User: What surface does this 69-residue minibinder cover on its target, a RES domain-containing protein from Psychrobacter?

Target: MTNIIFKGIHGTTKYHFESIDQKGFIILPDAKIGKAGKGIYFWHYKKNRGTAIYCAQKWYDFALKQKMYDSNKDCQIVKIDVSIEADKEKVLDFDMEVRESFDEAFPIGSHNESSYGAMLDVFMQDLEESLNISYDLITVDLSVPGLGRNVAFSNGHPALIVKNDIDIKIIECID

Starting binder: MTEEQQLRRFIRLLEELLAEYEEDARLVREGRHDLDPQNMAHSGSQMVVIIEEVLVDYRRQLAEVLRRQ

Structure prediction before any mutation:
């Protein structure tokens, strides 16, 4: 077994952080399903967490604007810096080869944008059955509201999506 | 894999996923879990509707394939 450590930033509200602090990160059964499917989402960084923090802020701003949070609770932003320990063999990187396989299974234009999360979850189940493996974590570039036009190479920002219950340790909370 | 086999496989996987999302939605309605929307997503109940629509389309495609046989 070969373990690898990932670093990431999770942006949320203070009231959500209070639950995370007490219960840990939980794969939410009625989580809003992102484009990478069901799981817990983090903005990836290796050495410099600044851009990941910025991505968490931009996504929080979008979520707040879309009224995704309970306005009767403390919605002040909390950015959570984490360390995620994963078995390297249970990590799937959505590189070009994997993305081409996804596009072959779900051709561009054959489904609408709202089903991307479901399609990725189906793709993962199909891949796991075919390879007789269970993936705990995927790495993939995800879009960030308001990021793309402000940076030279912004087709997305690296994200980590935890698919199964693995070790997520809080390093610190950034206000 | 034939077109029929592929459609049947994806329909099965979508049906399994639908059951999972339906259970998730039930647990939230019962107050079992706290939501953290750090993703660009639909709620689990919205996802059930989306998957049901995808299944209708895939089942229609399967029916057409079977008619051509």
């Amino acid at each position: 077994m070969t373990n690898i450590i990932f670093k990431g930033i999770h942006g949320t509200t203070k009231y959500h952080f209070e639950s995370i602090d007490q219960k840990g990160f939980i794969i939410l059964p009625d989580a809003k399903i992102g484009k990478a499917g069901k799981g817990i989402y983090f903005w990836h960084y290796k050495k410099n967490r600044g851009t990941a923090i910025y991505c968490a802020q931009k996504w929080y701003d979008f979520a707040l604007k879309q009224k995704m949070y309970d306005s009767n609770k403390d919605c002040q932003i909390v950015k959570i810096d984490v360390s995620i320990e994963a078995d390297k063999e249970k990590v799937l990187d959505f590189d070009m080869e994997v993305r081409e396989s996804f596009d072959e299974a779900f051709p561009i234009g054959s489904h609408n944008e709202s089903s991307y999360g479901a399609m990725l979850d189906v793709f993962m189940q199909d891949l796991e059955e075919s390879l007789n493996i269970s993936y705990d974590l995927i790495t993939v570039d995800l879009s960030v509201p308001g990021l793309g036009r402000n940076v030279a190479f912004s087709n997305g920002h690296p994200a980590l999506i935890v698919k199964n219950d693995i070790d997520i340790k809080i390093i610190e909370c950034i206000d | 894999m034939t077109e029929e086999q592929q459609l049947r496989r994806f329909i099965r996987l979508l049906e399994e996923l639908l059951a999972e999302y339906e259970e998730d939605a039930r647990l939230v309605r019962e107050g079992r879990h706290d939501l953290d929307p750090q993703n660009m997503a639909h709620s689990g109940s919205q996802m059930v509707v989306i998957i049901e629509e995808v299944l209708v389309d895939y089942r229609r495609q399967l029916a057409e394939v079977l008619r051509r046989q």

Expert: The modelled site spans several helices, nearby loops and a little strand, mixing nonpolar patches with charged side chains. All structures and binding effects described here are computed predictions, not laboratory measurements.

User: What does R9Y do in the binder's first helix?

Expert: It scores below the starting design. Neither version can be placed reliably on the target, so contacts cannot explain the difference.

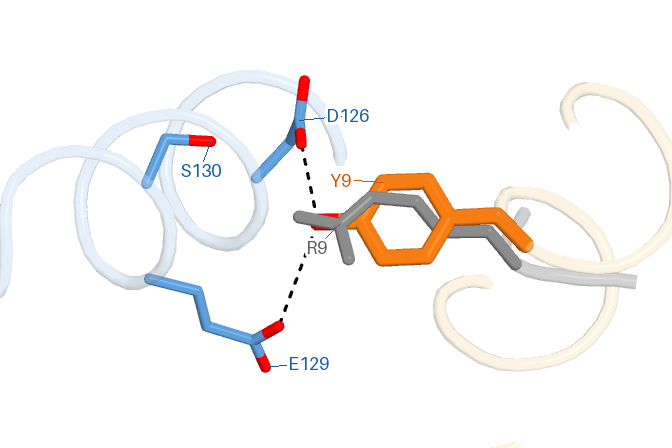
R9Y, with the old side chain gray, the new one orange, and target residues D126, E129 and S130 blue. These views use one predicted model apiece and draw its polar contacts as dashes; the text follows the consensus of the predictions, so the two can differ.

User: And R9N, at the same position?

Expert: R9N is predicted to improve binding, making this mutant the best design so far. The binder now has a well-defined placement, with N9 hydrogen-bonding to target D126. A short polar side chain may fit here more easily than a long arginine or bulky tyrosine.

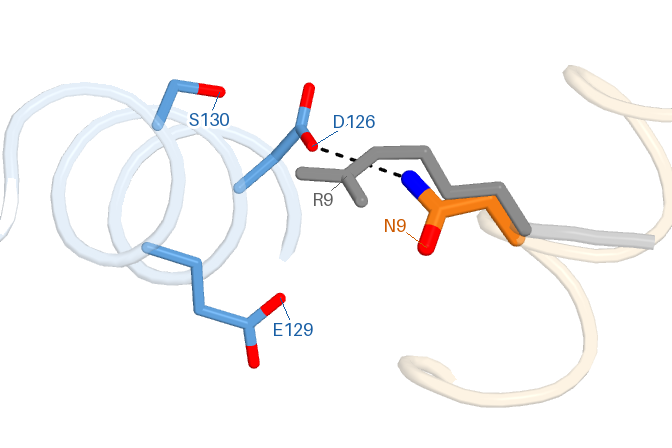
R9N beside target D126, E129 and S130.

User: Keeping N9, what about L13Y, one turn along?

Expert: That mutant is less likely to bind, by the model. L13 rests against target V122, Q125 and D126, whereas with tyrosine the binder's placement becomes uncertain. The ring is perhaps too large for the space, and leucine stays.

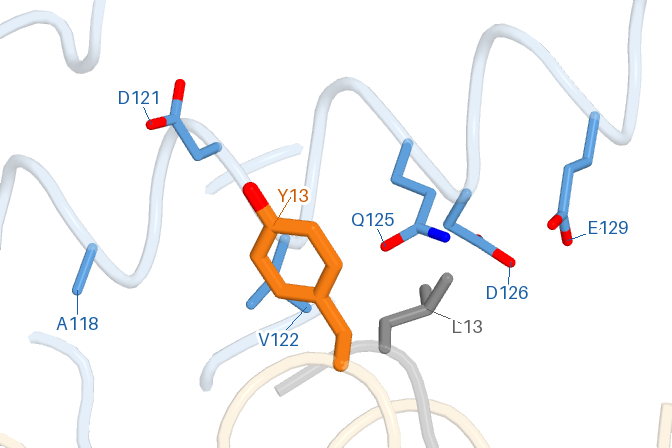
L13Y with target V122, Q125, D126 and their neighbors.

User: How does I51V fare in the second helix?

Expert: It scores above the R9N design and is carried forward. Isoleucine packs against target A118, which valine, one carbon smaller, only grazes. Elsewhere, binder D36 gains a hydrogen bond to target H10, and binder Q38 leaves target G11. The smaller side chain may let the binder settle differently.

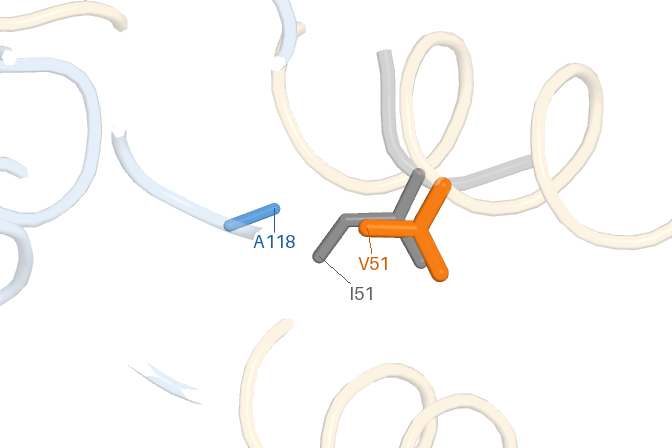
I51V next to target A118.

User: What happens with H33S, in the binder's loop?

Expert: Predicted binding is essentially unchanged, so H33 stays. Histidine's packing against target P29 gives way to a serine hydrogen bond with target D30, and binder N39 gains one with target W59. These changes may offset each other.

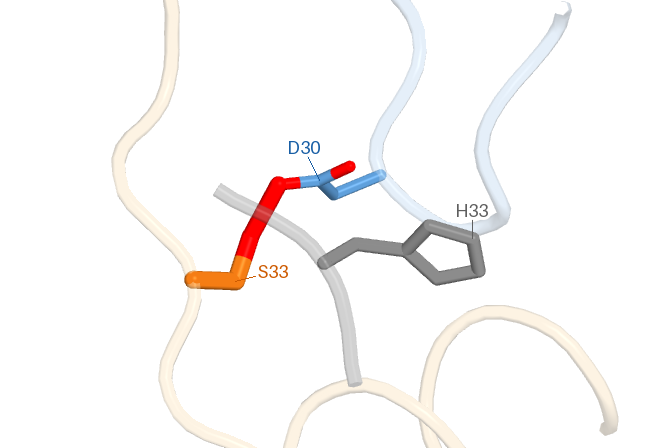
H33S near target D30, with the old binder laid onto the new pose.

User: And P37L, further along the loop?

Expert: It scores level with the best design so far and is not kept. Proline lies against target M68 and Y69; leucine retains the M68 contact and makes a backbone hydrogen bond to Y69. Binder D36 gains packing and a salt bridge with target K32, while binder L35 loses target D30, for no evident net benefit.

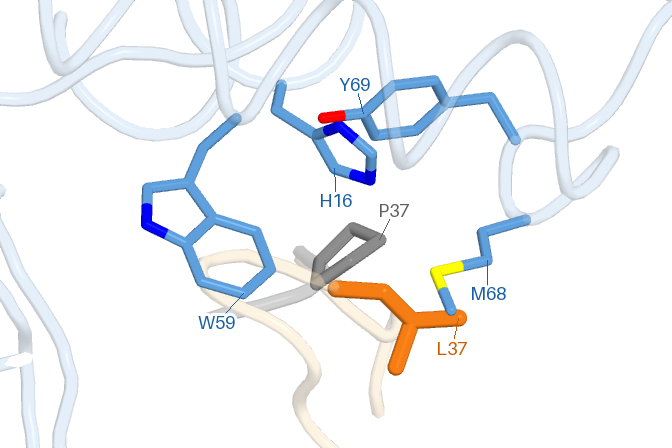
P37L among target H16, W59, M68 and Y69.

User: Back in the first helix, what does L14F do?

Expert: The model makes this mutant more likely to bind, so F14 joins N9 and V51. Leucine reaches only target V122, while phenylalanine also meets F106, A118 and M119. Covering this nonpolar patch probably outweighs two losses: binder V54's packing against target M119, and binder Y58's hydrogen bond to target H111.

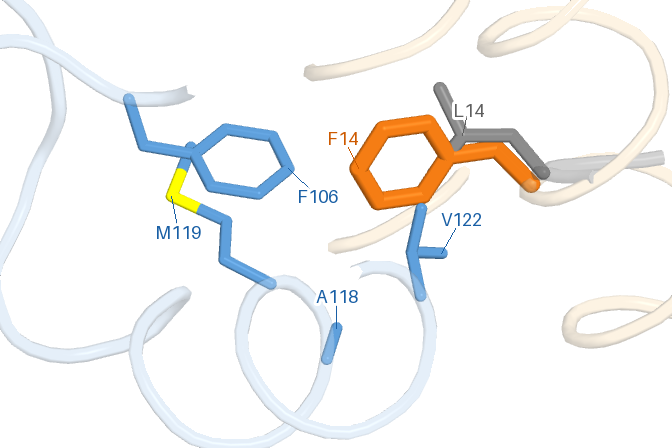
L14F with target F106, A118, M119 and V122.

User: What about D24Y, later in that helix?

Expert: It makes little difference to predicted binding, and D24 remains. Aspartate touches target P29 and forms a salt bridge with target K38; tyrosine leans on target L28 instead. Packing against target K32 also passes from binder L35 to D36. The new contacts may compensate for the missing charge pair.

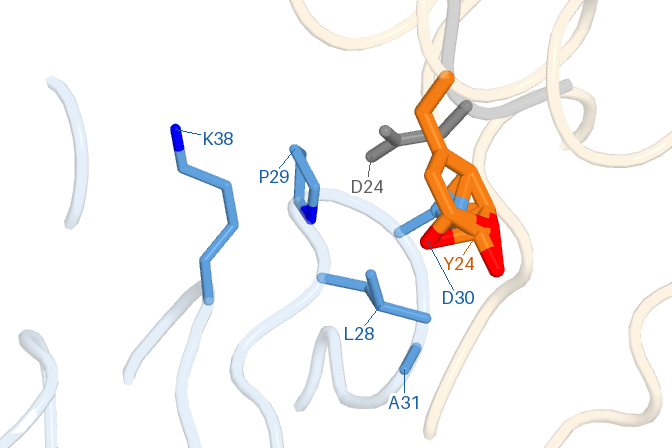
D24Y with target L28, P29, D30, A31 and K38.

User: How does the loop mutation N39M compare?

Expert: The two designs score about alike, so N39 stays. Asparagine makes a backbone-to-backbone hydrogen bond with target K35, bonds to the backbone of target S143, and nestles against target Y41, W43, W59 and L142. Methionine keeps only W59. The contacts do not explain why losing so much costs so little.

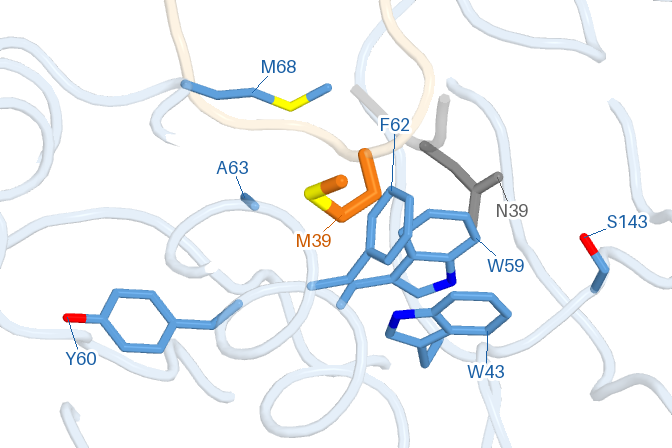
N39M with target residues including W43, W59 and S143.

User: What does Y58P do in the second helix?

Expert: It is predicted to impair binding severely. Tyrosine only brushes target A105 and F106, but proline holds no lasting contact, and binder F10 comes away from target V122. Proline lacks the backbone hydrogen a helix needs, so distortion could contribute, as could losing the ring.

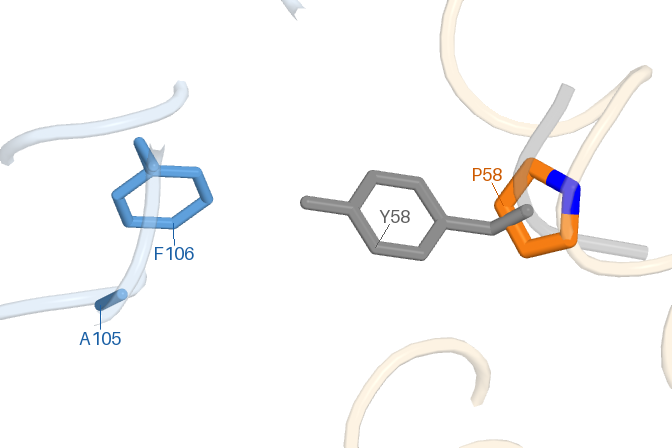
Y58P near target A105 and F106.

User: And M40F, in the loop?

Expert: This mutant scores above the best design so far and takes its place. Methionine contacts target K35 and W59, and phenylalanine only W59, but pairing two aromatic side chains may give a better fit. The loop's other contacts shift too: binder N39 picks up target K32, while binder L35 loses both K32 and its backbone hydrogen bond to target H16.

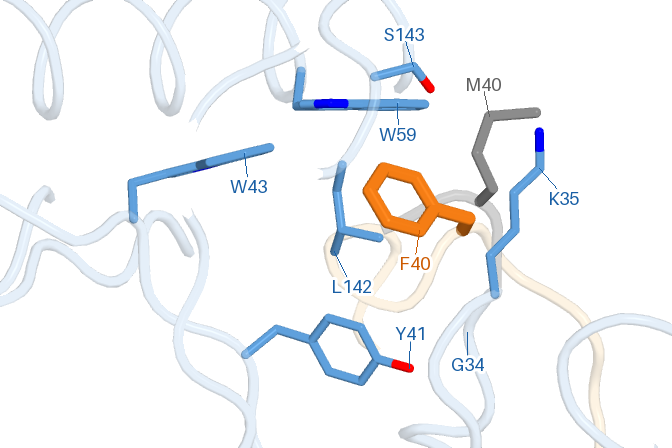
M40F with target K35, W59 and surrounding residues.

User: With F40 in place, what comes of L35F in the same loop?

Expert: Binding is about as likely as before, by the model, and L35 is retained. Leucine skims target H16; the mutant makes a backbone hydrogen bond to it, but binder N39 loses target K32. A backbone bond needs no aromatic ring, so the extra bulk seems to add little.

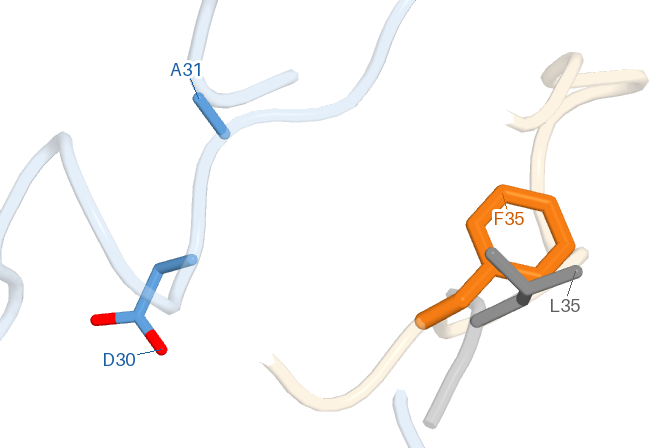
L35F beside target D30 and A31.

User: What about D34H, next door?

Expert: D34H is predicted to impair binding. Aspartate hydrogen-bonds to target Y15 and forms a salt bridge with target K73. Histidine keeps the Y15 bond and adds packing there, but loses the salt bridge, which is the likely cost. Binder L35 also regains its backbone bond to target H16, and binder N39 loses target K32.

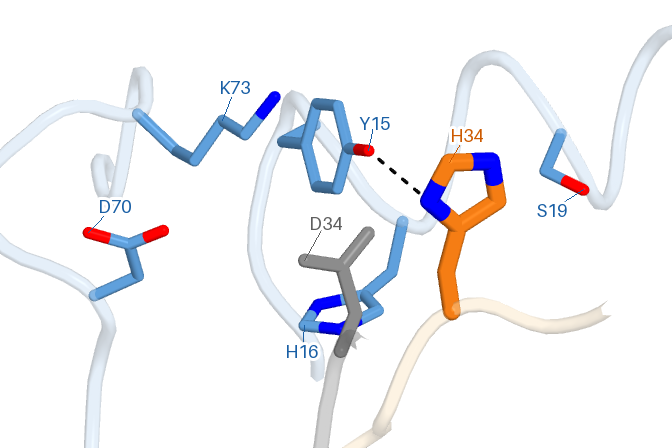
D34H with target Y15, H16, S19, D70 and K73.

User: Returning to the second helix, how does Y58I do?

Expert: It scores far below the best design so far. Tyrosine's light contacts with target A105, F106 and H111 vanish, and isoleucine makes no stable replacements. Binder Y21 loses its hydrogen bond to target D121 and binder N39 leaves target K32, although binder L35's backbone bonds to target H16. Since isoleucine can sit in a helix, proline's backbone effect cannot explain both results. Tyrosine may support the binder's fold or orientation in ways its sparse contacts do not reveal.

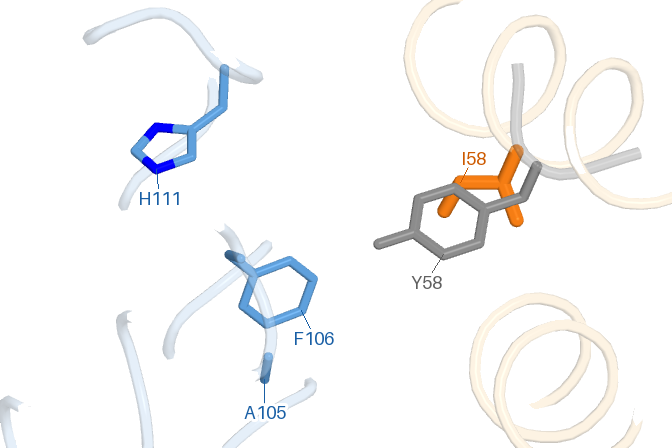
Y58I near target A105, F106 and H111.

User: And D34Y, in the loop?

Expert: By the model, this mutant is less likely to bind. Tyrosine gives up aspartate's links to target Y15 and K73 for a backbone hydrogen bond to target H16. As with histidine, a ring replaces a small acidic group, suggesting that the charge pairing matters.

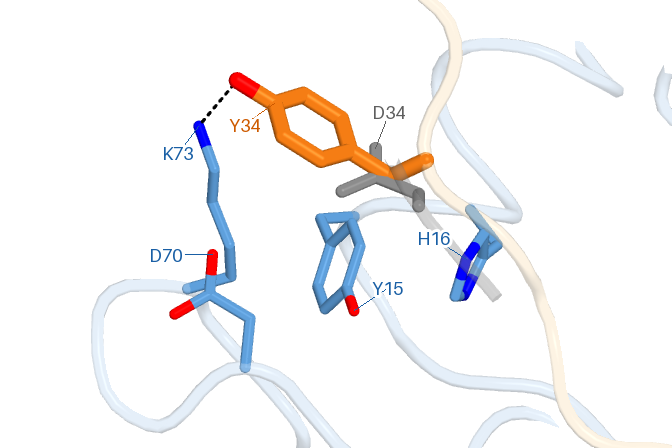
D34Y with target Y15, H16, D70 and K73.

User: Which design comes out best overall?

Expert: The R9N/L14F/M40F/I51V mutant scores far above the start and has a confidently predicted interface.

Its sequence is: MTEEQQLRNFIRLFEELLAEYEEDARLVREGRHDLDPQNFAHSGSQMVVIVEEVLVDYRRQLAEVLRRQ

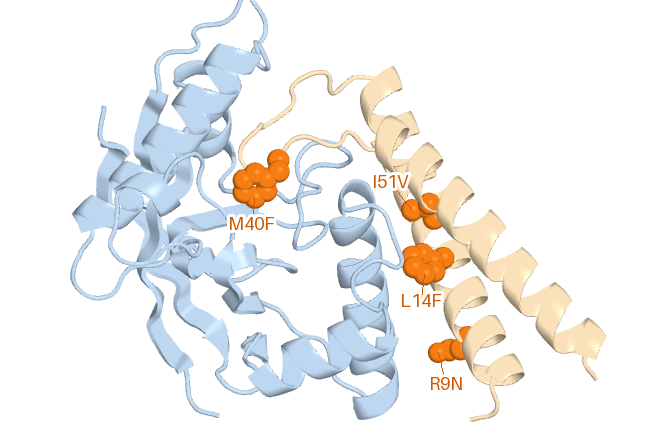
The whole final complex, with the target pale blue, the binder pale orange, and side chains that differ from the start as orange spheres.

User: So what does this target want from a binder?

Expert: The predictions favor a nonpolar face on the binder's first helix, where F10, L13, F14 and L17 gather around target V122, with an aromatic ring at 14. Polar partners border that face: a short amide at binder position 9 for target D126, binder R12 for target E129, binder Y21 for target D121, and binder E20 and D24 for target K38, although D24 appears replaceable.

In the binder's loop, they favor an acid at 34 facing target Y15 and K73, and phenylalanine at 40 against target W59. The substitutions at 33, 35, 37 and 39 make little difference. In the second helix, binder M47 covers target I33 and A118, binder I50 meets target S114 and S115, and the smaller valine is preferred at 51.

The model disfavors tyrosine at binder positions 9 and 13, histidine or tyrosine at 34, and proline or isoleucine in place of Y58, however slight that residue's contact with the target looks.